# Antibody side chains against the P/Homo B domain of neuroendocrine convertase 2

This site on the P/Homo B domain of rat neuroendocrine convertase 2 posed a mixed chemical problem. Lysines and a glutamate lay among prolines, leucines and a valine, so a binder had to cover nonpolar surface without stranding charges away from water or a partner.

Target sequence: TVPERFHCVGGSVQNPEKIPPTGKLVLTLQTNACEGKENFVRYLEHVQAVITVNATRRGDLNINMTSPMGTKSILLSRRPRDDDSKVGFDKWPFMTTHTWGEDARGTWTLELGFVGSAPQKGLLKEWTLMLHGTQSA

Starting antibody Fv: VH: QVQLQESGPGLVKPSQTLSLTCSFSGFSLSDSLLIGGWIRQPSGKGLEWLAHIAYNDEKYYNPSLKSRLTISKDTSKNQVSLKITSVTAADTAVYFCARLRRHSLYIDSWGQGTLVTVSS VL: DIQMTQSTSSLSASVGDRVTITCRASQSVDKELNWYQQKPGKAVKLLIYWADILQSGVPSRFSGSGSGTDYTLTISSLQQEDFATYFCQQSEELPLTFGQGTKLEIK

Co-folded model of the target and the binder:
Amino acid sequence: TVPERFHCVGGSVQNPEKIPPTGKLVLTLQTNACEGKENFVRYLEHVQAVITVNATRRGDLNINMTSPMGTKSILLSRRPRDDDSKVGFDKWPFMTTHTWGEDARGTWTLELGFVGSAPQKGLLKEWTLMLHGTQSA
Amino acid sequence: QVQLQESGPGLVKPSQTLSLTCSFSGFSLSDSLLIGGWIRQPSGKGLEWLAHIAYNDEKYYNPSLKSRLTISKDTSKNQVSLKITSVTAADTAVYFCARLRRHSLYIDSWGQGTLVTVSS
Amino acid sequence: DIQMTQSTSSLSASVGDRVTITCRASQSVDKELNWYQQKPGKAVKLLIYWADILQSGVPSRFSGSGSGTDYTLTISSLQQEDFATYFCQQSEELPLTFGQGTKLEIK
């Protein structure tokens, strides 16, 4: 039989923060992965970072997320040929399975920056951590 | 609840050093997204940014006063301090402590202000 | 340095009026423009940041707009508690600079 799957909202950052034109915006979320509730996620299968972000050029945006265990996932790489619109991402559920089997409890880190020769500006409006996994290995 | 409380001398004689301290509560100066700083306002006049200090001890000063200003912080006491040397009557103002966002540099919380009068 | 100019130093209005306060920068501040409200005996309060984003807890009758060098703060239906002095501030570059203020008074 397959283990029952659970979904946990691990936390959210919704105060808008500027993404600097050089360097990185670094955000953290502390989560207990819904420990003590019916939907506690003990063993991760996949994780979504639901992100709302505006950017002057989204193709230059780089987004990485690091798990409490130190596993780094590239959620978005620079795409030089992406549309040059000022439309960012709206509640976009970036996903990773790189943390499969990990304990999700602790500090998650999100890093956003621009890569490229021209300075850009952006505004991170939301990062919501969605945890998906099991209670049995 | 975020609170910012200024403490200062009220009256300072010309040529002396003005010392101000701001105590923060409801957040930590070790937060990498928050900055402590100082703004002043002479009576009936506009606002003037003086200085701010980031979590990593990077310091920024208004160039018009830079030679006279020293900003420092004490993270264990959650305090930011400002010194202004060689004061004159032009330094008479209400002094506000401020919390800024690191990257956007807007001020999301202000203290009530403390009046400092420079008079002989 | 970027100079911020609020062309109207004092403005008279009545409760219920629509009020617009303007702010001009000496060079583009690229929406790095913030608005504050100051009342005597009270801490200064942030209203708007990044030109048009309303601070949490600020009534929706306040709004901001503008780009480049020209920015406005609008109060759609003036209330008694809105009589105050309003300042713009640019955060595009250091030194941070403020407009001289616009005092909104009861007509």

All structures and outcomes here came from computational prediction and assessment of the interface, not from measurement. Binder residues are marked VH or VL, and unmarked residues belong to the target. Numbering is sequential along each chain and follows no antibody scheme.

At the start, VL D30, VL E32 and VL E92 formed salt bridges with target K121, and VL E32 also paired with K18. VH R101 paired with E17. VH H103 rested against K18 and P20, VL Y49 against P16, and VL W50 against L123. Each design was built on, and compared with, the best so far, called the working design.

## 1. VH H103Y

VH H103Y, in CDR-H3, ranked far lower than the starting design and was dropped. Histidine had lain against target K18 and P20, whereas tyrosine left the binder without a reliably predicted placement. The larger ring may have been harder to accommodate, but no dependable contacts were available to confirm this.

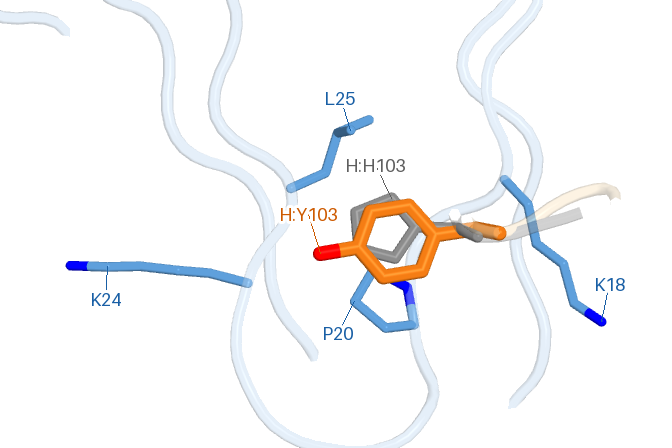
VH H103Y, with the old side chain in gray, the new one in orange, and target K18, P20, K24 and L25 in blue. Only one of the repeated predictions is pictured each time, with dashes for its possible hydrogen bonds; the text goes by what most predictions agree on, which may be fewer bonds.

## 2. VH I35A

The CDR-H1 replacement VH I35A ranked higher and became the working design. Neither side chain made steady contact with the target. Elsewhere, VH S32 gained a hydrogen bond to the V26 backbone, while VH H103 gained one to the K24 backbone and met L25. Removing bulk probably acted indirectly, letting the loops settle differently.

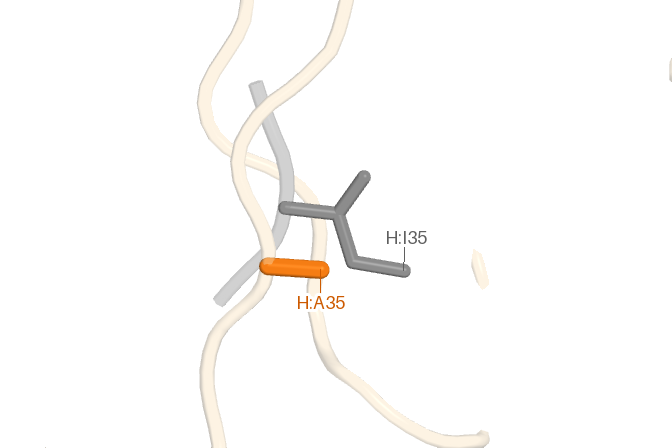
VH I35A, with no target residue near enough to be drawn.

## 3. VL I53Y

With VL I53Y in CDR-L2, the ranking was essentially unchanged, and isoleucine stayed. It had only grazed target P16, and tyrosine grazed P16 and L123. VL W50 gained packing against P16 and E17, but VH H103 lost its K18 contact and K24 backbone bond, and VH S104 lost its K18 backbone bond. These shifts may have offset each other.

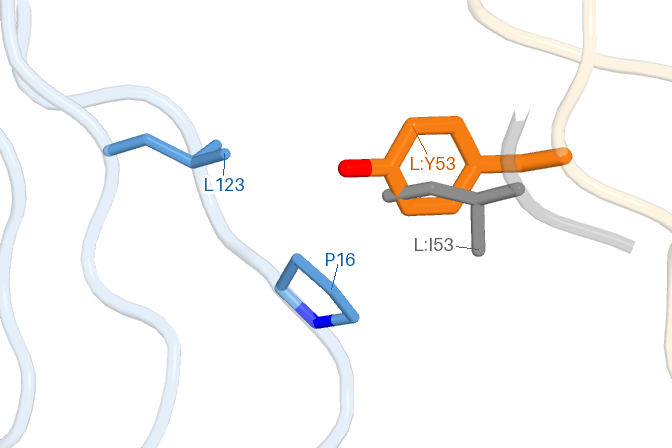
VL I53Y beside target P16 and L123.

## 4. VH H103N

VH H103N was inferior by the score and was not kept. Asparagine still met target K18 and P20 but lacked histidine's contact with L25 and its hydrogen bond to the K24 backbone. VL Y49 also lost a hydrogen bond to N15. The small amide apparently covered this patch less well than the ring.

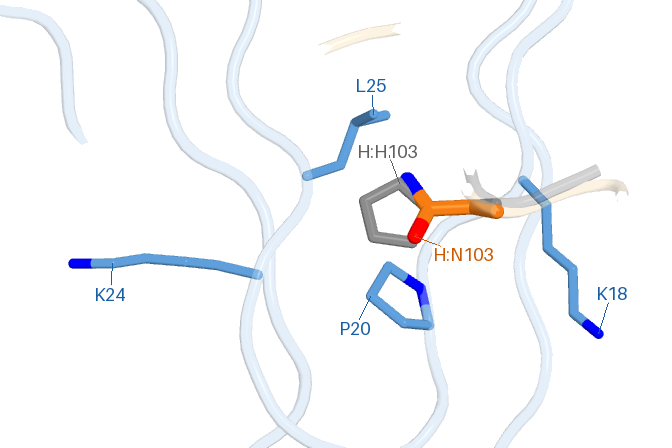
VH H103N with target K18, P20, K24 and L25.

## 5. VH S32R

VH S32R, in CDR-H1, proved superior by the score and was carried forward. Serine's hydrogen bond to the target V26 backbone gave way to arginine packing against that valine. No salt bridge appeared, suggesting that arginine's reach and hydrocarbon stem mattered. VL I53 also settled against P16. The improvement came although VH H103 lost its K24 and L25 contacts and VL Y49 its bond to N15.

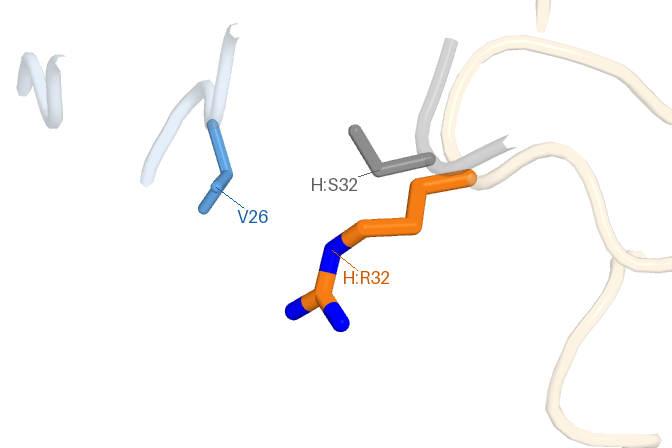
VH S32R next to target V26.

## 6. VL I53E

The design with VL I53E ranked far lower and was discarded. Isoleucine had rested on target P16, while glutamate found no steady partner. VL W50 gained contact with P16 and E17, but K18 lost its packing with VH H103 and VL E32 and its backbone bond to VH S104. A carboxylate was probably a poor neighbor for the nonpolar proline ring.

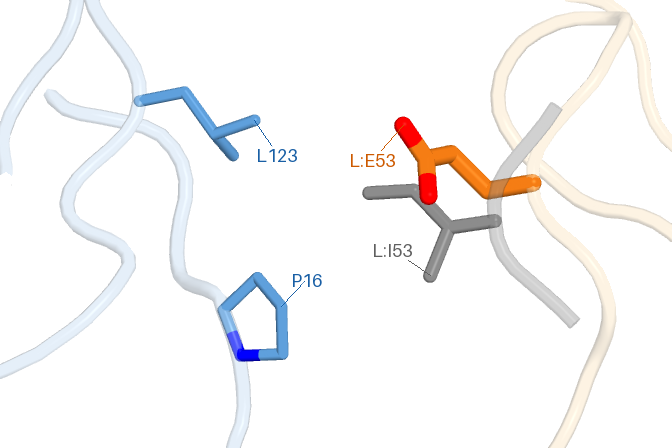
VL I53E with target P16 and L123.

## 7. VH S104E + VL E32D

Combining VH S104E + VL E32D, in CDR-H3 and CDR-L1, gave a far inferior score, and the pair was dropped. VH S104 had hydrogen-bonded to the target K18 backbone, and VL E32 had paired with K18 and K121. The new complex was too uncertain for contacts to be assigned. Glutamate cannot normally donate a side-chain hydrogen bond as serine can, but this design did not separate the two replacements.

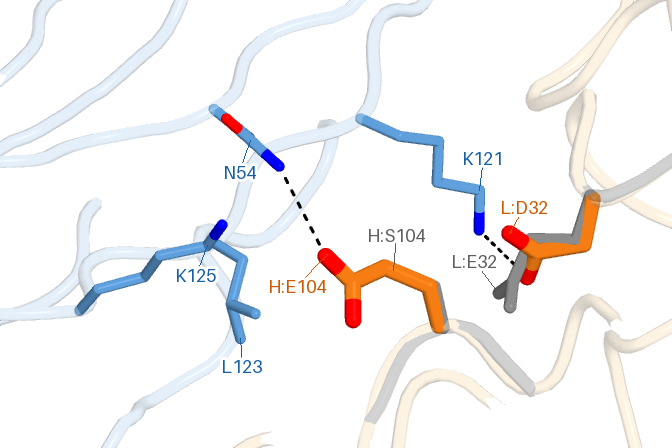
VH S104E + VL E32D, with the earlier binder superimposed on the new pose, near target N54, K121, L123 and K125.

## 8. VH H103D

VH H103D ranked far below the working design, so histidine remained. Its packing against target K18 and P20 was replaced by no trustworthy binding arrangement. An acid beside a lysine can look attractive, but histidine's shape seemed to matter more here than an opposite charge.

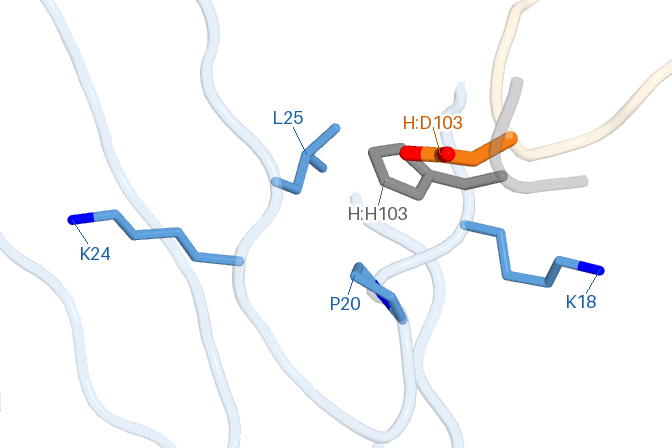
VH H103D near target K18, P20, K24 and L25.

## 9. VH Y106R + VL E32D

The pair VH Y106R + VL E32D ranked slightly higher, and both replacements entered the working design. In CDR-H3, tyrosine had only brushed target P16, whereas arginine hydrogen-bonded to its backbone. VL D32 kept the salt bridges to K18 and K121 but gave up glutamate's packing against K18.

Nearby, VL D30 gained packing and a backbone hydrogen bond with K121. VH S104 traded its K18 backbone bond for packing on that lysine, and VL I53 drew away from P16. Either replacement could have contributed to the small gain.

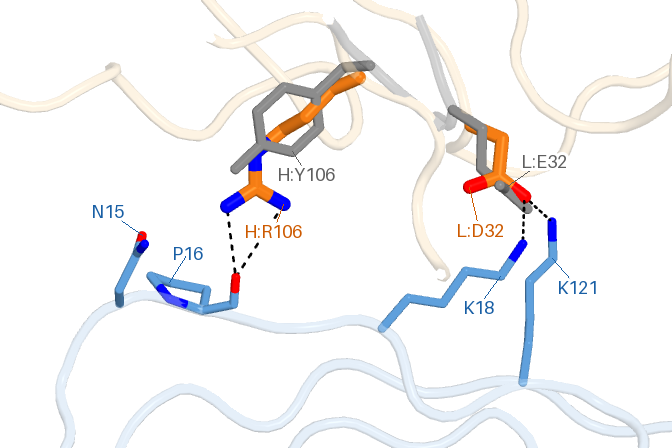
VH Y106R + VL E32D with target N15, P16, K18 and K121.

## 10. VL Y49I

The framework replacement VL Y49I ranked about level and was not adopted. Isoleucine lay against target P16 as tyrosine had, suggesting that this contact needed nonpolar surface more than an aromatic ring. VH S104 lost its K18 contact, and VL D30 its packing and backbone bond with K121, at no clear cost.

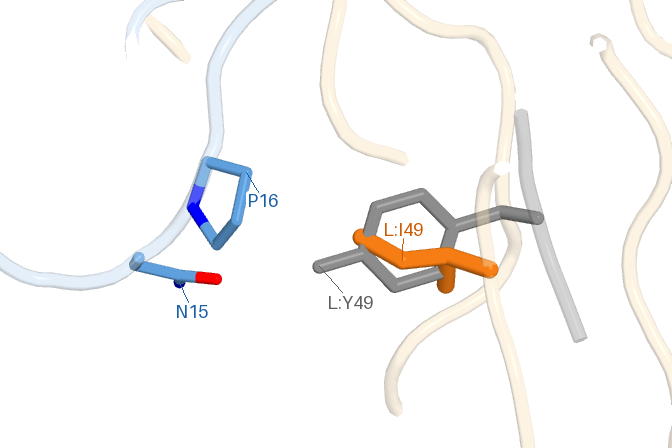
VL Y49I beside target N15 and P16.

## 11. VH L105R + VL V29I

VH L105R + VL V29I made little difference to the score, and neither was retained. At VH 105 in CDR-H3, neither leucine nor arginine steadily touched the target. In CDR-L1, the faint contact of VL V29 with K121 became a backbone hydrogen bond with VL I29, while VH S104 lost its packing on K18.

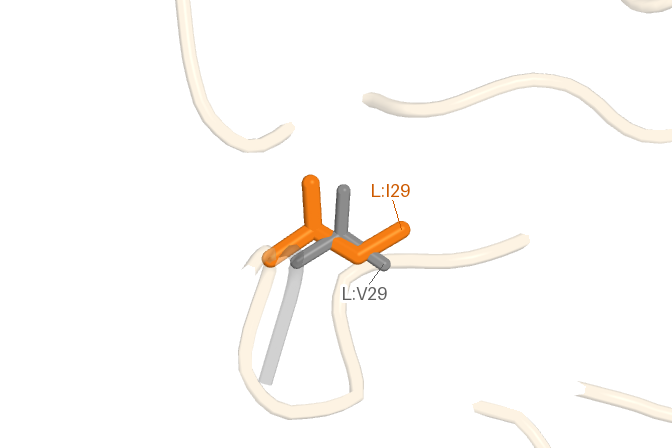
VL V29I, with no target residue within drawing distance.

## 12. VH R32M + VL I53K

A far lower ranking followed VH R32M + VL I53K, and both were rejected. Arginine had covered target V26, and isoleucine had lightly touched L123 and K125. Afterward the binder could not be placed with confidence. The new lysine may have been repelled by K125, or methionine may have substituted poorly for arginine, but the effects could not be separated.

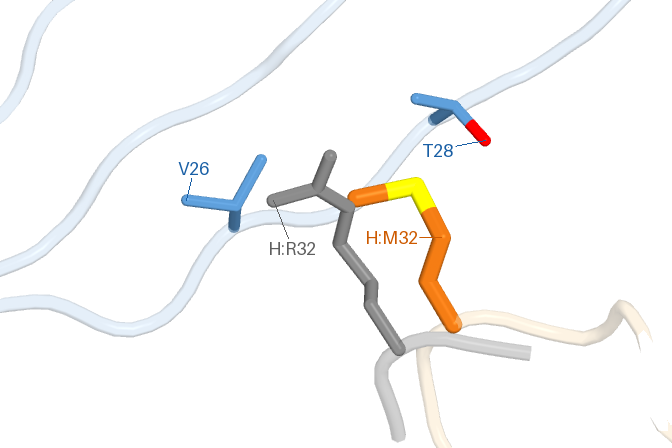
VH R32M with target V26 and T28.

## 13. VL E92Y

VL E92Y, in CDR-L3, was far inferior by the score, so glutamate stayed. Its salt bridge to target K121 disappeared, and tyrosine made no lasting contact. Packing was also lost between VL D30 and K121, VH S104 and K18, and VL Y49 and P16, although VH H103 reached L25. The charge pair probably helped position the wider interface.

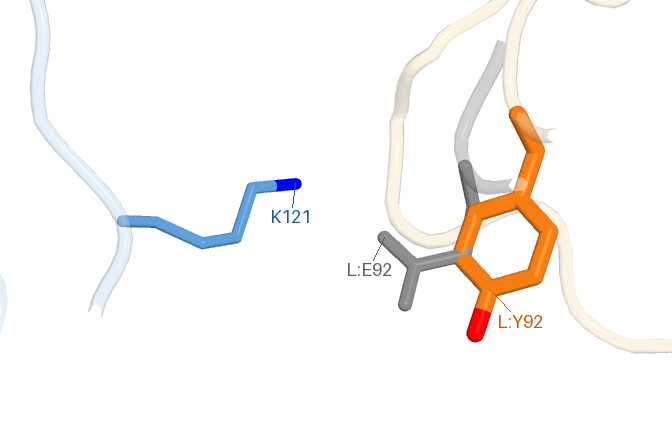
VL E92Y near target K121.

## 14. VH R32S + VH L105V

The design carrying VH R32S + VH L105V ranked far lower and was set aside. Serine only skimmed target V26, where arginine had packed, and VH 105 had no steady contact before or after. VH S104 lost contact with K18, and VL W50 with G122. The fall agreed with the preference for arginine in design 5, though the branched valine might also have disturbed CDR-H3.

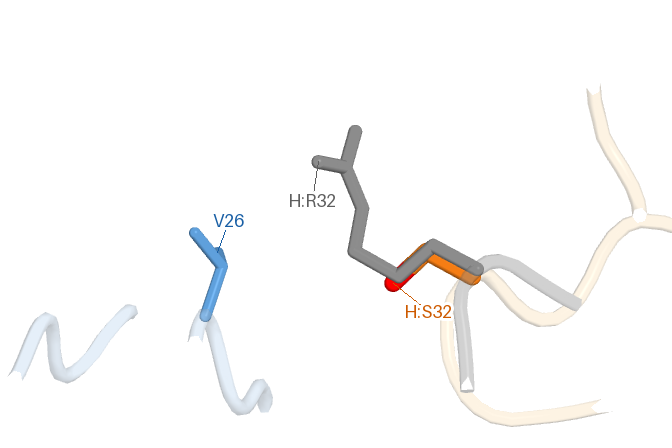
VH R32S beside target V26.

## 15. VH H103Y

Made again on the current working design, VH H103Y ranked lower and was not kept. This time tyrosine retained histidine's contacts with target K18 and P20, adding L25 and a hydrogen bond to the K24 backbone. However, VH R32 lost its packing on V26, as did VH S104 on K18. The larger ring may have gained its contacts at its neighbors' expense.

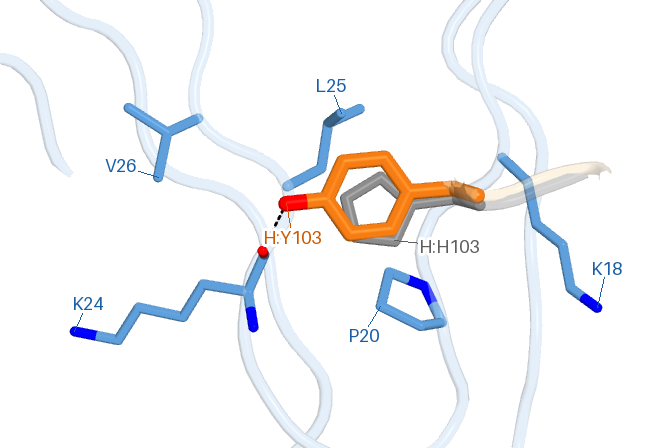
VH H103Y with target K18, P20, K24, L25 and V26.

## 16. VL D32E

The reversal VL D32E was slightly inferior by the score, and aspartate was retained. Glutamate kept the salt bridges to target K18 and K121 and regained packing on K18. Meanwhile VH S104 lost its K18 contact, and VL D30 its packing and backbone bond with K121. With VH R106 unchanged, this isolated a small advantage for the shorter acid, perhaps because it let neighboring residues approach the lysines.

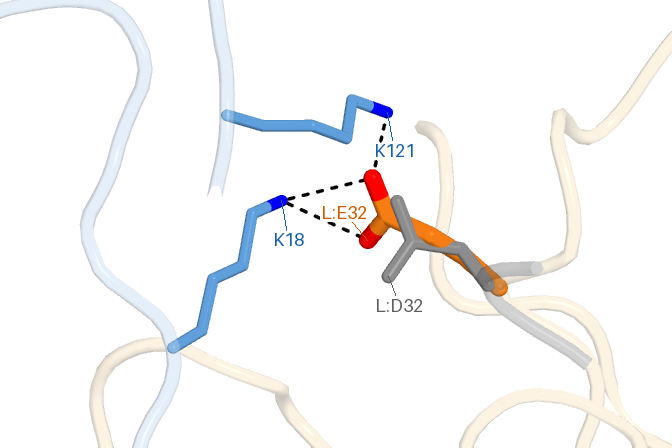
VL D32E with target K18 and K121.

## 17. VL V29I

On its own, VL V29I ranked roughly equal to the working design and was left out. A marginal contact with target K121 again became a backbone hydrogen bond, while VH R32 lost its packing on V26 and VH S104 on K18. The extra carbon appeared to redistribute contacts without net benefit.

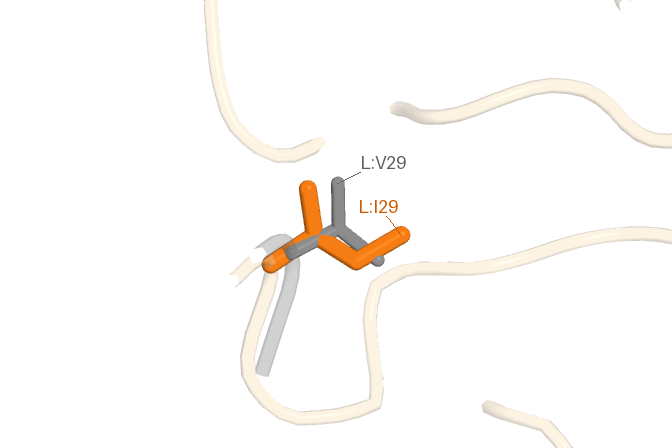
VL V29I, with no target residue close enough to appear.

## The final design and what the predictions favored

The best design carried VH S32R + VH I35A + VH Y106R + VL E32D. It ranked far higher than the start, and its interface was predicted with confidence.

Final sequence: VH: QVQLQESGPGLVKPSQTLSLTCSFSGFSLSDRLLAGGWIRQPSGKGLEWLAHIAYNDEKYYNPSLKSRLTISKDTSKNQVSLKITSVTAADTAVYFCARLRRHSLRIDSWGQGTLVTVSS VL: DIQMTQSTSSLSASVGDRVTITCRASQSVDKDLNWYQQKPGKAVKLLIYWADILQSGVPSRFSGSGSGTDYTLTISSLQQEDFATYFCQQSEELPLTFGQGTKLEIK

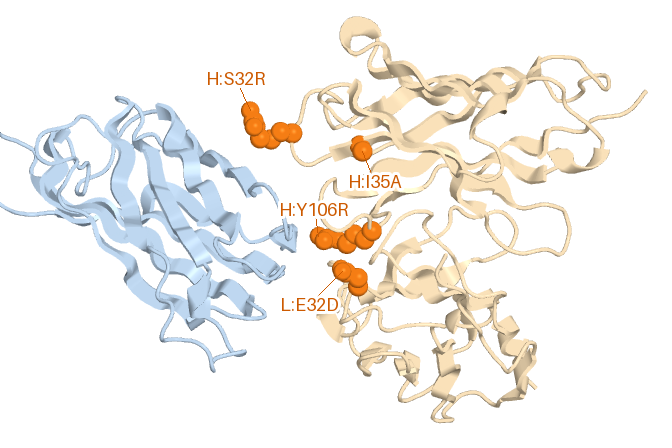
The whole final complex, with the target in pale blue, the binder in pale orange and side chains that differ from the start as orange spheres.

The predictions favored a cluster of acids facing the target's lysines. VL D30, VL D32 and VL E92 paired with K121, and VL D32 also with K18. Aspartate had a slight edge over glutamate at VL 32. Arginines served the neighboring stretch, where VH R101 paired with E17 and VH R106 bonded to the P16 backbone, although the latter's benefit was never isolated.

Packing completed the modelled interface. Histidine at VH 103, against K18 and P20, outranked every alternative tried, and arginine was preferred to serine at VH 32, against V26. VH L33 met E17 and L27, VH S104 met K18, and VL W50 spread over K18, K121, G122 and L123. Either tyrosine or isoleucine at VL 49 could cover P16. Away from direct contact, the smaller alanine was favored at VH 35.

The predictions argued against exchanging the VL 92 acid for tyrosine, placing glutamate at VL 53, or putting tyrosine, asparagine or aspartate at VH 103. VH S104E, VH R32M, VL I53K and VH L105V appeared only in pairs that ranked far lower, so each remained suspect without individual proof. Extra contacts at one residue were a poor guide when packing was lost elsewhere.